# Designing a nanobody against a glyoxalase-like protein

A charged protein surface is a difficult place to bind, because its side chains are already well served by water and a binder must replace whatever solvation it takes away. The site studied here, on a glyoxalase-like domain-containing protein from Caenispirillum, poses this problem. It combines a helix bearing lysine, glutamate and aspartate with an arginine-bearing strand and an alanine-rich stretch near the C-terminus.

Target sequence: MHVLKSWVRVFCDTKAAEDVIDFYRGLTGGELTLSYGYKERRVRMAGISSPNLSVMVVAGDAAARKPFESVRLTLEVDDLAAVEKAFTYIGGEVLERAEGALFVRHPDGTLAEYVRHGGSAKAAVPAAAADQDGGGAS

Starting nanobody (VHH): DVQLQESGGGLVQAGGSLRLSCAASGSVDDFSAMGWWRQAPGKEREFVARITSGRVIHLADSVKGRFTISIDSAENTLALQMNRLKPEDTAVYYCFAIDWGTYWGQGTQVTVSS

This is the structural model for those sequences.
């Protein structure tokens, strides 16, 4: 079980998402490497990866994204089941399970989202949101 | 549920121009971005152009200097002005719009004869 990448989370309204993504891509020189959504909550996640700063853009209407605003970290892991098993030894508490993700309280009270490597993210796609196809998987 | 409908496709000689339009059932000002992809026969879809809510524009290298993308908030439409068309621009052009998900139109055929 390994944490492969960690993401500082930033928050915006749904309609600002592409401008915020463009800003962090420009600031960091990074690429959009992780993209997924919480469909029932109408919240989109867009991860921009770079060597020195990786940013998770959490986009949704204010009410929709409010439950996510307390979550400080997104952690990409190689195996979600192995992480959950490890919690019996290291003390993490699973608060919620979603497809390809766990929401966890750490022993210090920190809230984190754990995501499976290669989950709903699509590799290297133009700045256009084609890989965000609303008619397909997110 | 957003519906998108393209129009303005057709047959044109190389060097000519076409203007595509995309009408949306929701307000064009509520999306984070709108844009165009295209698919030529036997090829994968390829990105053409995108305009964001903040009006930042991104164009594929193959169309820079020839295509212009714009939003008309008053008409509630997205437009793609295509100039100096080449036979390799022949494709079905799809409008897209993004909020928390992505929506697609049905496509409009553009054919550029040599």
């Amino acid at each position: 079980m390994h944490v492969l990448k960690s993401w500082v989370r930033v928050f915006c309204d749904t309609k600002a998402a592409e401008d915020v993504i463009d800003f962090y891509r420009g600031l960091t020189g990074g690429e959009l490497t992780l993209s997924y959504g919480y469909k029932e909550r109408r919240v989109r996640m867009a991860g921009i990866s770079s060597p020195n700063l990786s940013v998770m853009v959490v986009a949704g209407d204010a009410a929709a994204r409010k439950p996510f605003e307390s979550v400080r970290l997104t952690l990409e892991v190689d195996d979600l089941a192995a992480v959950e098993k490890a919690f019996t030894y290291i003390g993490g508490e699973v608060l919620e399970r979603a497809e390809g993700a766990l929401f966890v309280r750490h022993p210090d009270g920190t809230l984190a989202e754990y995501v499976r490597h290669g989950g709903s993210a699509k590799a290297a796609v133009p700045a256009a949101a084609a890989d965000q196809d609303g008619g397909g998987a997110s | 549920d957003v519906q998108l409908q393209e129009s303005g496709g057709g047959l044109v000689q190389a060097g000519g121009s076409l203007r595509l339009s995309c009408a949306a059932s929701g307000s064009v000002d509520d999306f984070s971005a709108m844009g165009w992809w295209r698919q030529a026969p036997g090829k994968e879809r390829e990105f053409v152009a995108r305009i964001t809510s903040g009006r930042v524009i991104h164009l594929a290298d193959s169309v820079k200097g020839r295509f212009t993308i714009s939003i008309d908030s008053a008409e509630n439409t997205l437009a793609l002005q295509m100039n100096r068309l080449k036979p390799e621009d022949t494709a079905v052009y799809y409008c897209f719009a993004i909020d928390w998900g992505t929506y697609w139109g049905q496509g409009t055929q553009v054919t550029v004869s040599s």

None of these binders has been made or tested; all structures and binding effects are computed. Residues are numbered sequentially along each chain rather than by an antibody scheme. Each mutant is built on and compared with the working design, the best so far, and its mutations are kept only if it improves on that design.

## 1. S32G/F96Y

The S32G/F96Y mutant is predicted to bind much more weakly. In the starting binder, Ser32 of CDR1 rests against target Lys15 and Glu18, and Phe96 of CDR3 against target Ala128. The mutant cannot be placed reliably on the target. Glycine removes a side chain and loosens the backbone, while tyrosine adds a hydroxyl at a nonpolar contact, so either could be responsible.

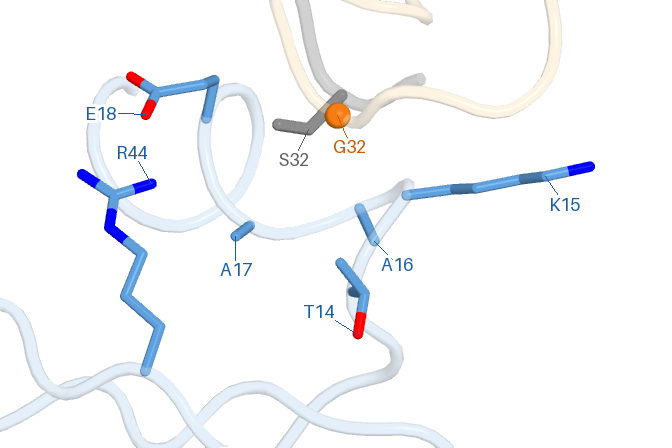
S32G near target Lys15 and Glu18, with the old side chain in gray, the new in orange and target residues in blue. Here and below, any dashes link polar atoms that lie close in one sampled model; only those that persist from model to model count as bonds in the text.

## 2. D29G/S32A

With D29G/S32A, predicted binding is weaker. Binder Asp29, in CDR1, only grazes target Lys15, whereas Ser32 lies against both Lys15 and Glu18. Alanine is close to serine in size but lacks the hydroxyl, which may matter between charged neighbours. No dependable binding geometry emerges to check this.

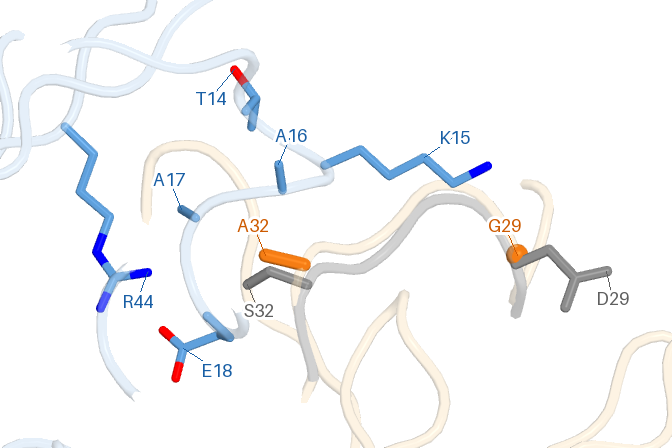
S32A and D29G, shown with target residues Thr14 to Glu18 and Arg44.

## 3. T52D/F96Y

T52D/F96Y is expected to bind far more weakly, and its position on the target is uncertain. Thr52, in the binder's CDR2, touches target Glu18 and hydrogen-bonds to Asp19. An aspartate there would face these carboxylates with a like charge. Repulsion is a reasonable inference, although F96Y is also present and could contribute.

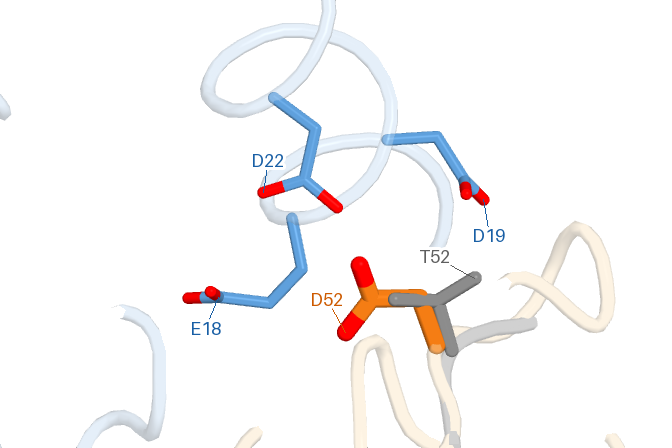
T52D laid onto the earlier design's pose, beside target Glu18, Asp19 and Asp22.

## 4. D29L/S32G

Combining D29L with S32G gives much weaker predicted binding. Leucine removes a negative charge from the binder's marginal contact with target Lys15, and glycine again strips away the side chain that meets Lys15 and Glu18. The complex is too poorly defined to interpret, but the recurrence of Ser32 mutations in weakened mutants casts suspicion on that position.

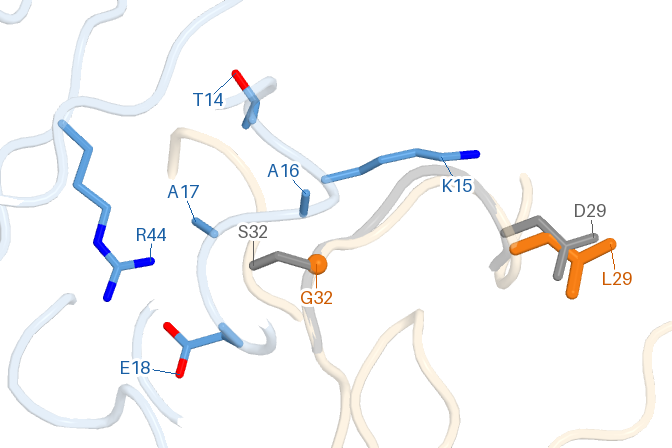
S32G and D29L laid onto the earlier design's pose, near target Lys15 and Glu18.

## 5. S53E/G101S

The S53E/G101S mutant is predicted to bind much more weakly, with no trustworthy placement. Binder Ser53, in CDR2, sits against target Lys15, while Gly101 in CDR3 makes no lasting contact. Glutamate might seem a natural partner for lysine, but it is larger than serine and brings a charge near target Asp19. Losing the glycine could also disturb CDR3.

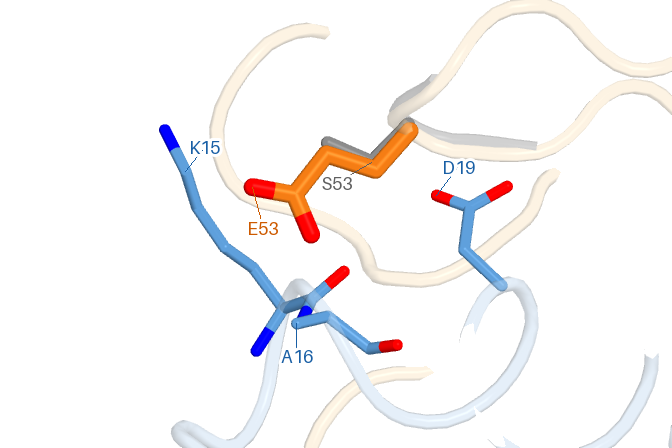
S53E laid onto the earlier design's pose, with target Lys15, Ala16 and Asp19.

## 6. D29G/Y103N

D29G/Y103N leaves predicted binding about the same, so the starting sequence remains the working design. Binder position 29 still just brushes target Lys15, and position 103 in CDR3 stays uninvolved. The binder moves, bringing its Asp30 against target Thr14 and letting its Ser53 hydrogen-bond to the Lys15 backbone. Since D29G is tolerated here, S32A is the likelier cause of the loss in mutant 2.

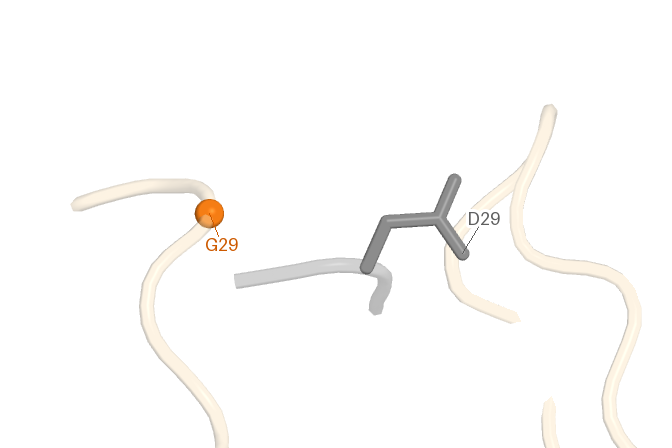
D29G with the old binder laid onto the new pose and no target residue close enough to draw.

## 7. V56R/H58T

The V56R/H58T mutant is predicted to bind more tightly and becomes the working design. In the binder's CDR2, Val56 hardly reaches target Asp19 and Asp22. As the binder repositions, the long, positive Arg56 forms a salt bridge with Asp22. Neither histidine nor threonine at 58 holds a consistent contact at this stage. The salt bridge is a plausible source of the gain, though the two mutations are not tested separately.

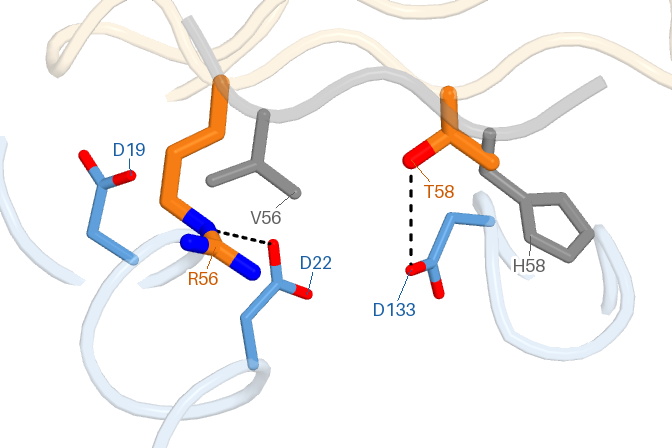
V56R and H58T, shown with target Asp19, Asp22 and Asp133.

## 8. S32R/R56H

Predicted binding is far weaker for S32R/R56H, which finds no well-defined place on the target. Arginine at binder position 32 could in principle pair with target Glu18, but it may be too bulky and also faces Lys15. Histidine at 56, shorter and mostly neutral, is unlikely to preserve the salt bridge with target Asp22.

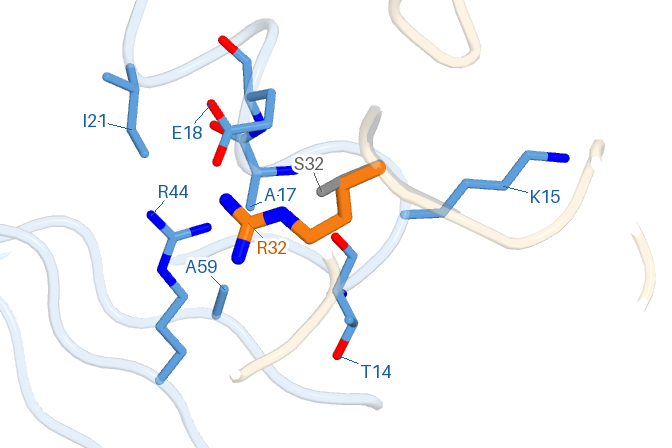
S32R laid onto the earlier design's pose, among target residues including Lys15, Glu18 and Arg44.

## 9. S32R/T58S

S32R/T58S is likewise predicted to bind much more weakly. The binder keeps Arg56 this time, and T58S only trims a methyl group from a residue without a stable contact. The modelled complex is still unreliable, which suggests that arginine fits poorly where Ser32 meets target Lys15 and Glu18.

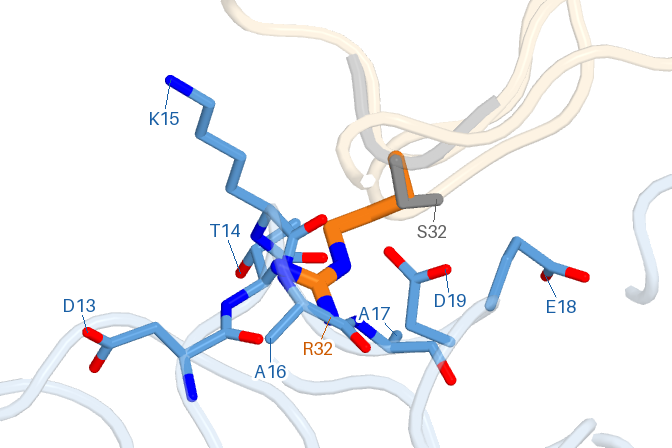
S32R laid onto the earlier design's pose, beside target residues Asp13 to Asp19.

## 10. F31L/G54Y

With F31L/G54Y, the binder is predicted to bind more tightly, and both mutations enter the working design. Gly54 in CDR2 offers only a backbone hydrogen bond to target Asp19. Tyr54 keeps that bond and lays its side chain against target Ala16 and Asp19. Binder position 31, in CDR1, remains at the fringe of target Lys15.

The binder settles differently, and target Glu18 loses its salt bridge with binder Arg50 and its contact with Thr52. The surface newly covered by tyrosine may outweigh those losses, but a contribution from F31L cannot be excluded.

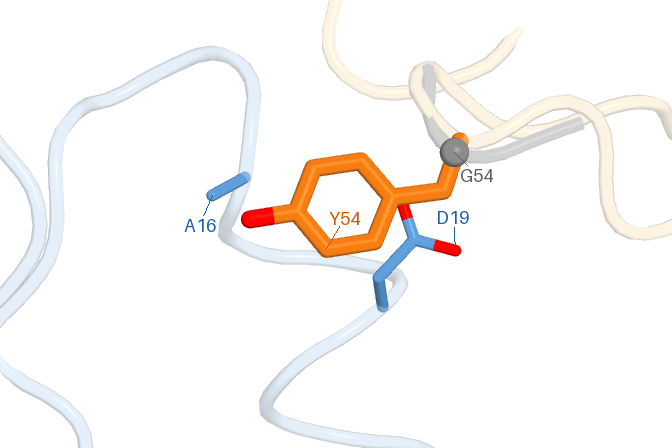
G54Y beside target Ala16 and Asp19.

## 11. D30N/S53P

The D30N/S53P mutant is expected to bind much more weakly. In the working design, Ser53 hydrogen-bonds to the backbone of target Lys15 and, through its own backbone, to Asp19. Proline has neither a hydroxyl nor an amide hydrogen; it still touches Lys15, but those bonds vanish, as does the one from binder Tyr54 to Asp19.

In the altered orientation, binder Asn30 and Trp100 reach target Thr14, Trp100 leaves target Lys39, and binder Arg50 regains Glu18. These gains apparently fail to offset the disruption of CDR2.

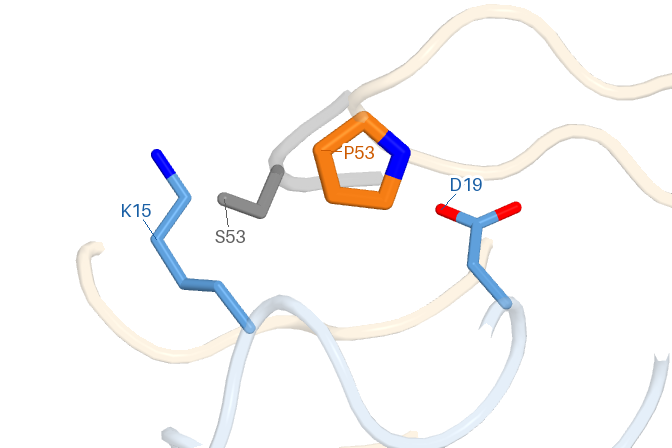
S53P with target Lys15 and Asp19.

## 12. L31Y/T102K

For L31Y/T102K, the prediction is weaker binding. Binder Tyr31 skims target Lys15 just as leucine does. In CDR3, Thr102 has no persistent contact in the working design, and Lys102 only just reaches target Gln132. The binder moves, but these marginal contacts do not explain the loss.

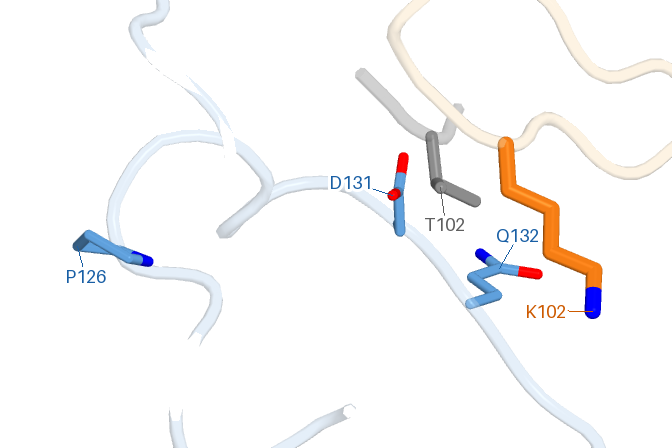
T102K near target Pro126, Asp131 and Gln132.

## 13. S32K/S53G

S32K/S53G is predicted to bind far more weakly and yields no credible complex. Binder Ser32 now nestles against target Lys15, Ala17 and Glu18, where a long lysine may be crowded. Glycine at 53 removes a side chain from the binder's hold on Lys15. Either change could dislodge the binder from the helix.

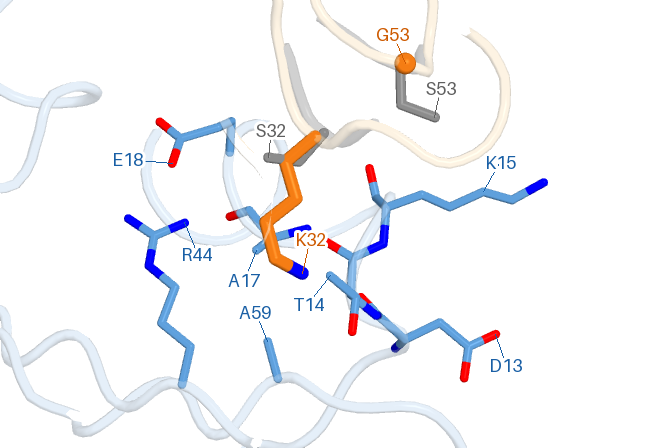
S32K and S53G laid onto the earlier design's pose, near target Lys15, Ala17 and Glu18.

## 14. S32Y/Y54K

Much weaker binding is predicted for S32Y/Y54K, again without a reliable placement. The binder gains a bulky ring at position 32 and gives up the one covering target Ala16 and Asp19. Lys54 could complement Asp19, but any such benefit does not rescue this combination.

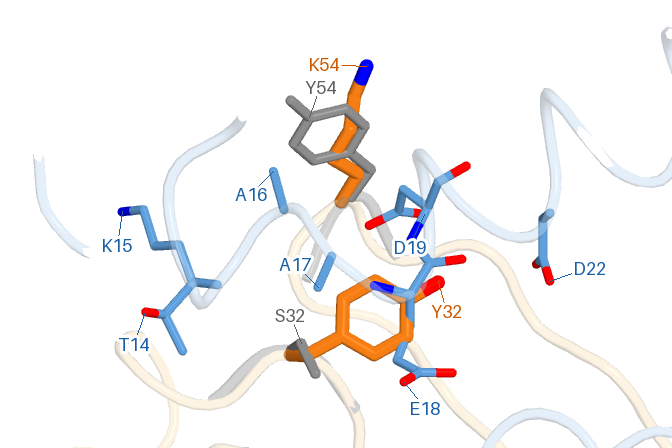
S32Y and Y54K laid onto the earlier design's pose, along target residues Thr14 to Asp19 and Asp22.

## 15. D30S/G101Q

The D30S/G101Q mutant is predicted to bind more tightly and replaces the working design. Binder Ser30 in CDR1, like the aspartate before it, scarcely meets target Lys15, and Gln101 in CDR3 remains uninvolved. New hydrogen bonds appear elsewhere, from the backbone of binder Asp29 to Lys15 and from framework Trp37 to the backbone of target Ala124. The effect seems indirect, perhaps through loop shape, and cannot be assigned to either mutation.

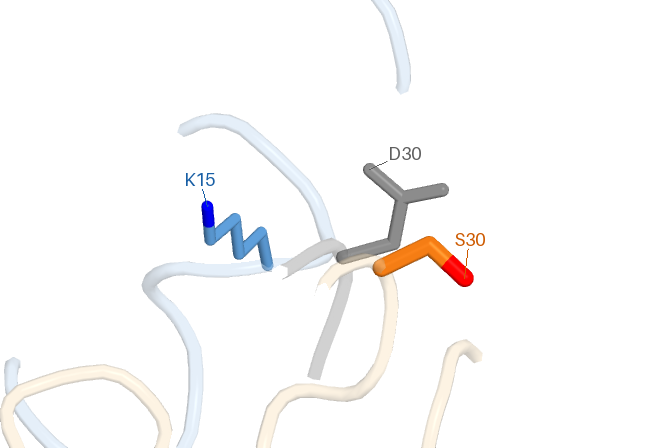
D30S beside target Lys15.

## The resulting design

The best design carries D30S/F31L/G54Y/V56R/H58T/G101Q and is predicted to bind much more tightly than the starting nanobody, although its modelled interface is only moderately certain.

Final sequence: DVQLQESGGGLVQAGGSLRLSCAASGSVDSLSAMGWWRQAPGKEREFVARITSYRRITLADSVKGRFTISIDSAENTLALQMNRLKPEDTAVYYCFAIDWQTYWGQGTQVTVSS

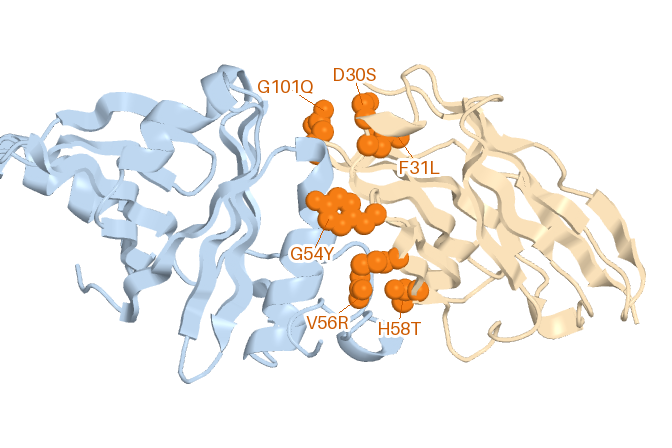
The final complex, with the target in pale blue, the binder in pale orange and side chains that differ from the start as orange spheres.

## What this target asks of a binder

The predictions favor a CDR2 that complements the acidic helix. Binder Arg50 and Arg56 supply positive charge to target Asp22, Thr52 and the Tyr54 backbone hydrogen-bond to Asp19, and the Tyr54 side chain covers Ala16. Small residues suit the area around target Lys15 and Glu18, with serine preferred at binder positions 32 and 53, and Ala33 and Ile98 also touching Glu18.

Beyond the helix, binder Asp99 pairs with target Arg42, and Trp100 lies against Lys39 and Arg42. Binder Trp37, Phe47, Thr58 and Phe96 give a largely nonpolar face to target Ala124, Val125, Pro126 and Ala129. Most of these supporting positions are never varied, so their value is inferred from the model.

The predictions argue against acidic residues at binder positions 52 and 53, proline or glycine at 53, and replacing Ser32 with anything tried, larger or smaller. Because every mutant carries two mutations, these preferences are firmest where a pattern recurs, as it does at the two serines.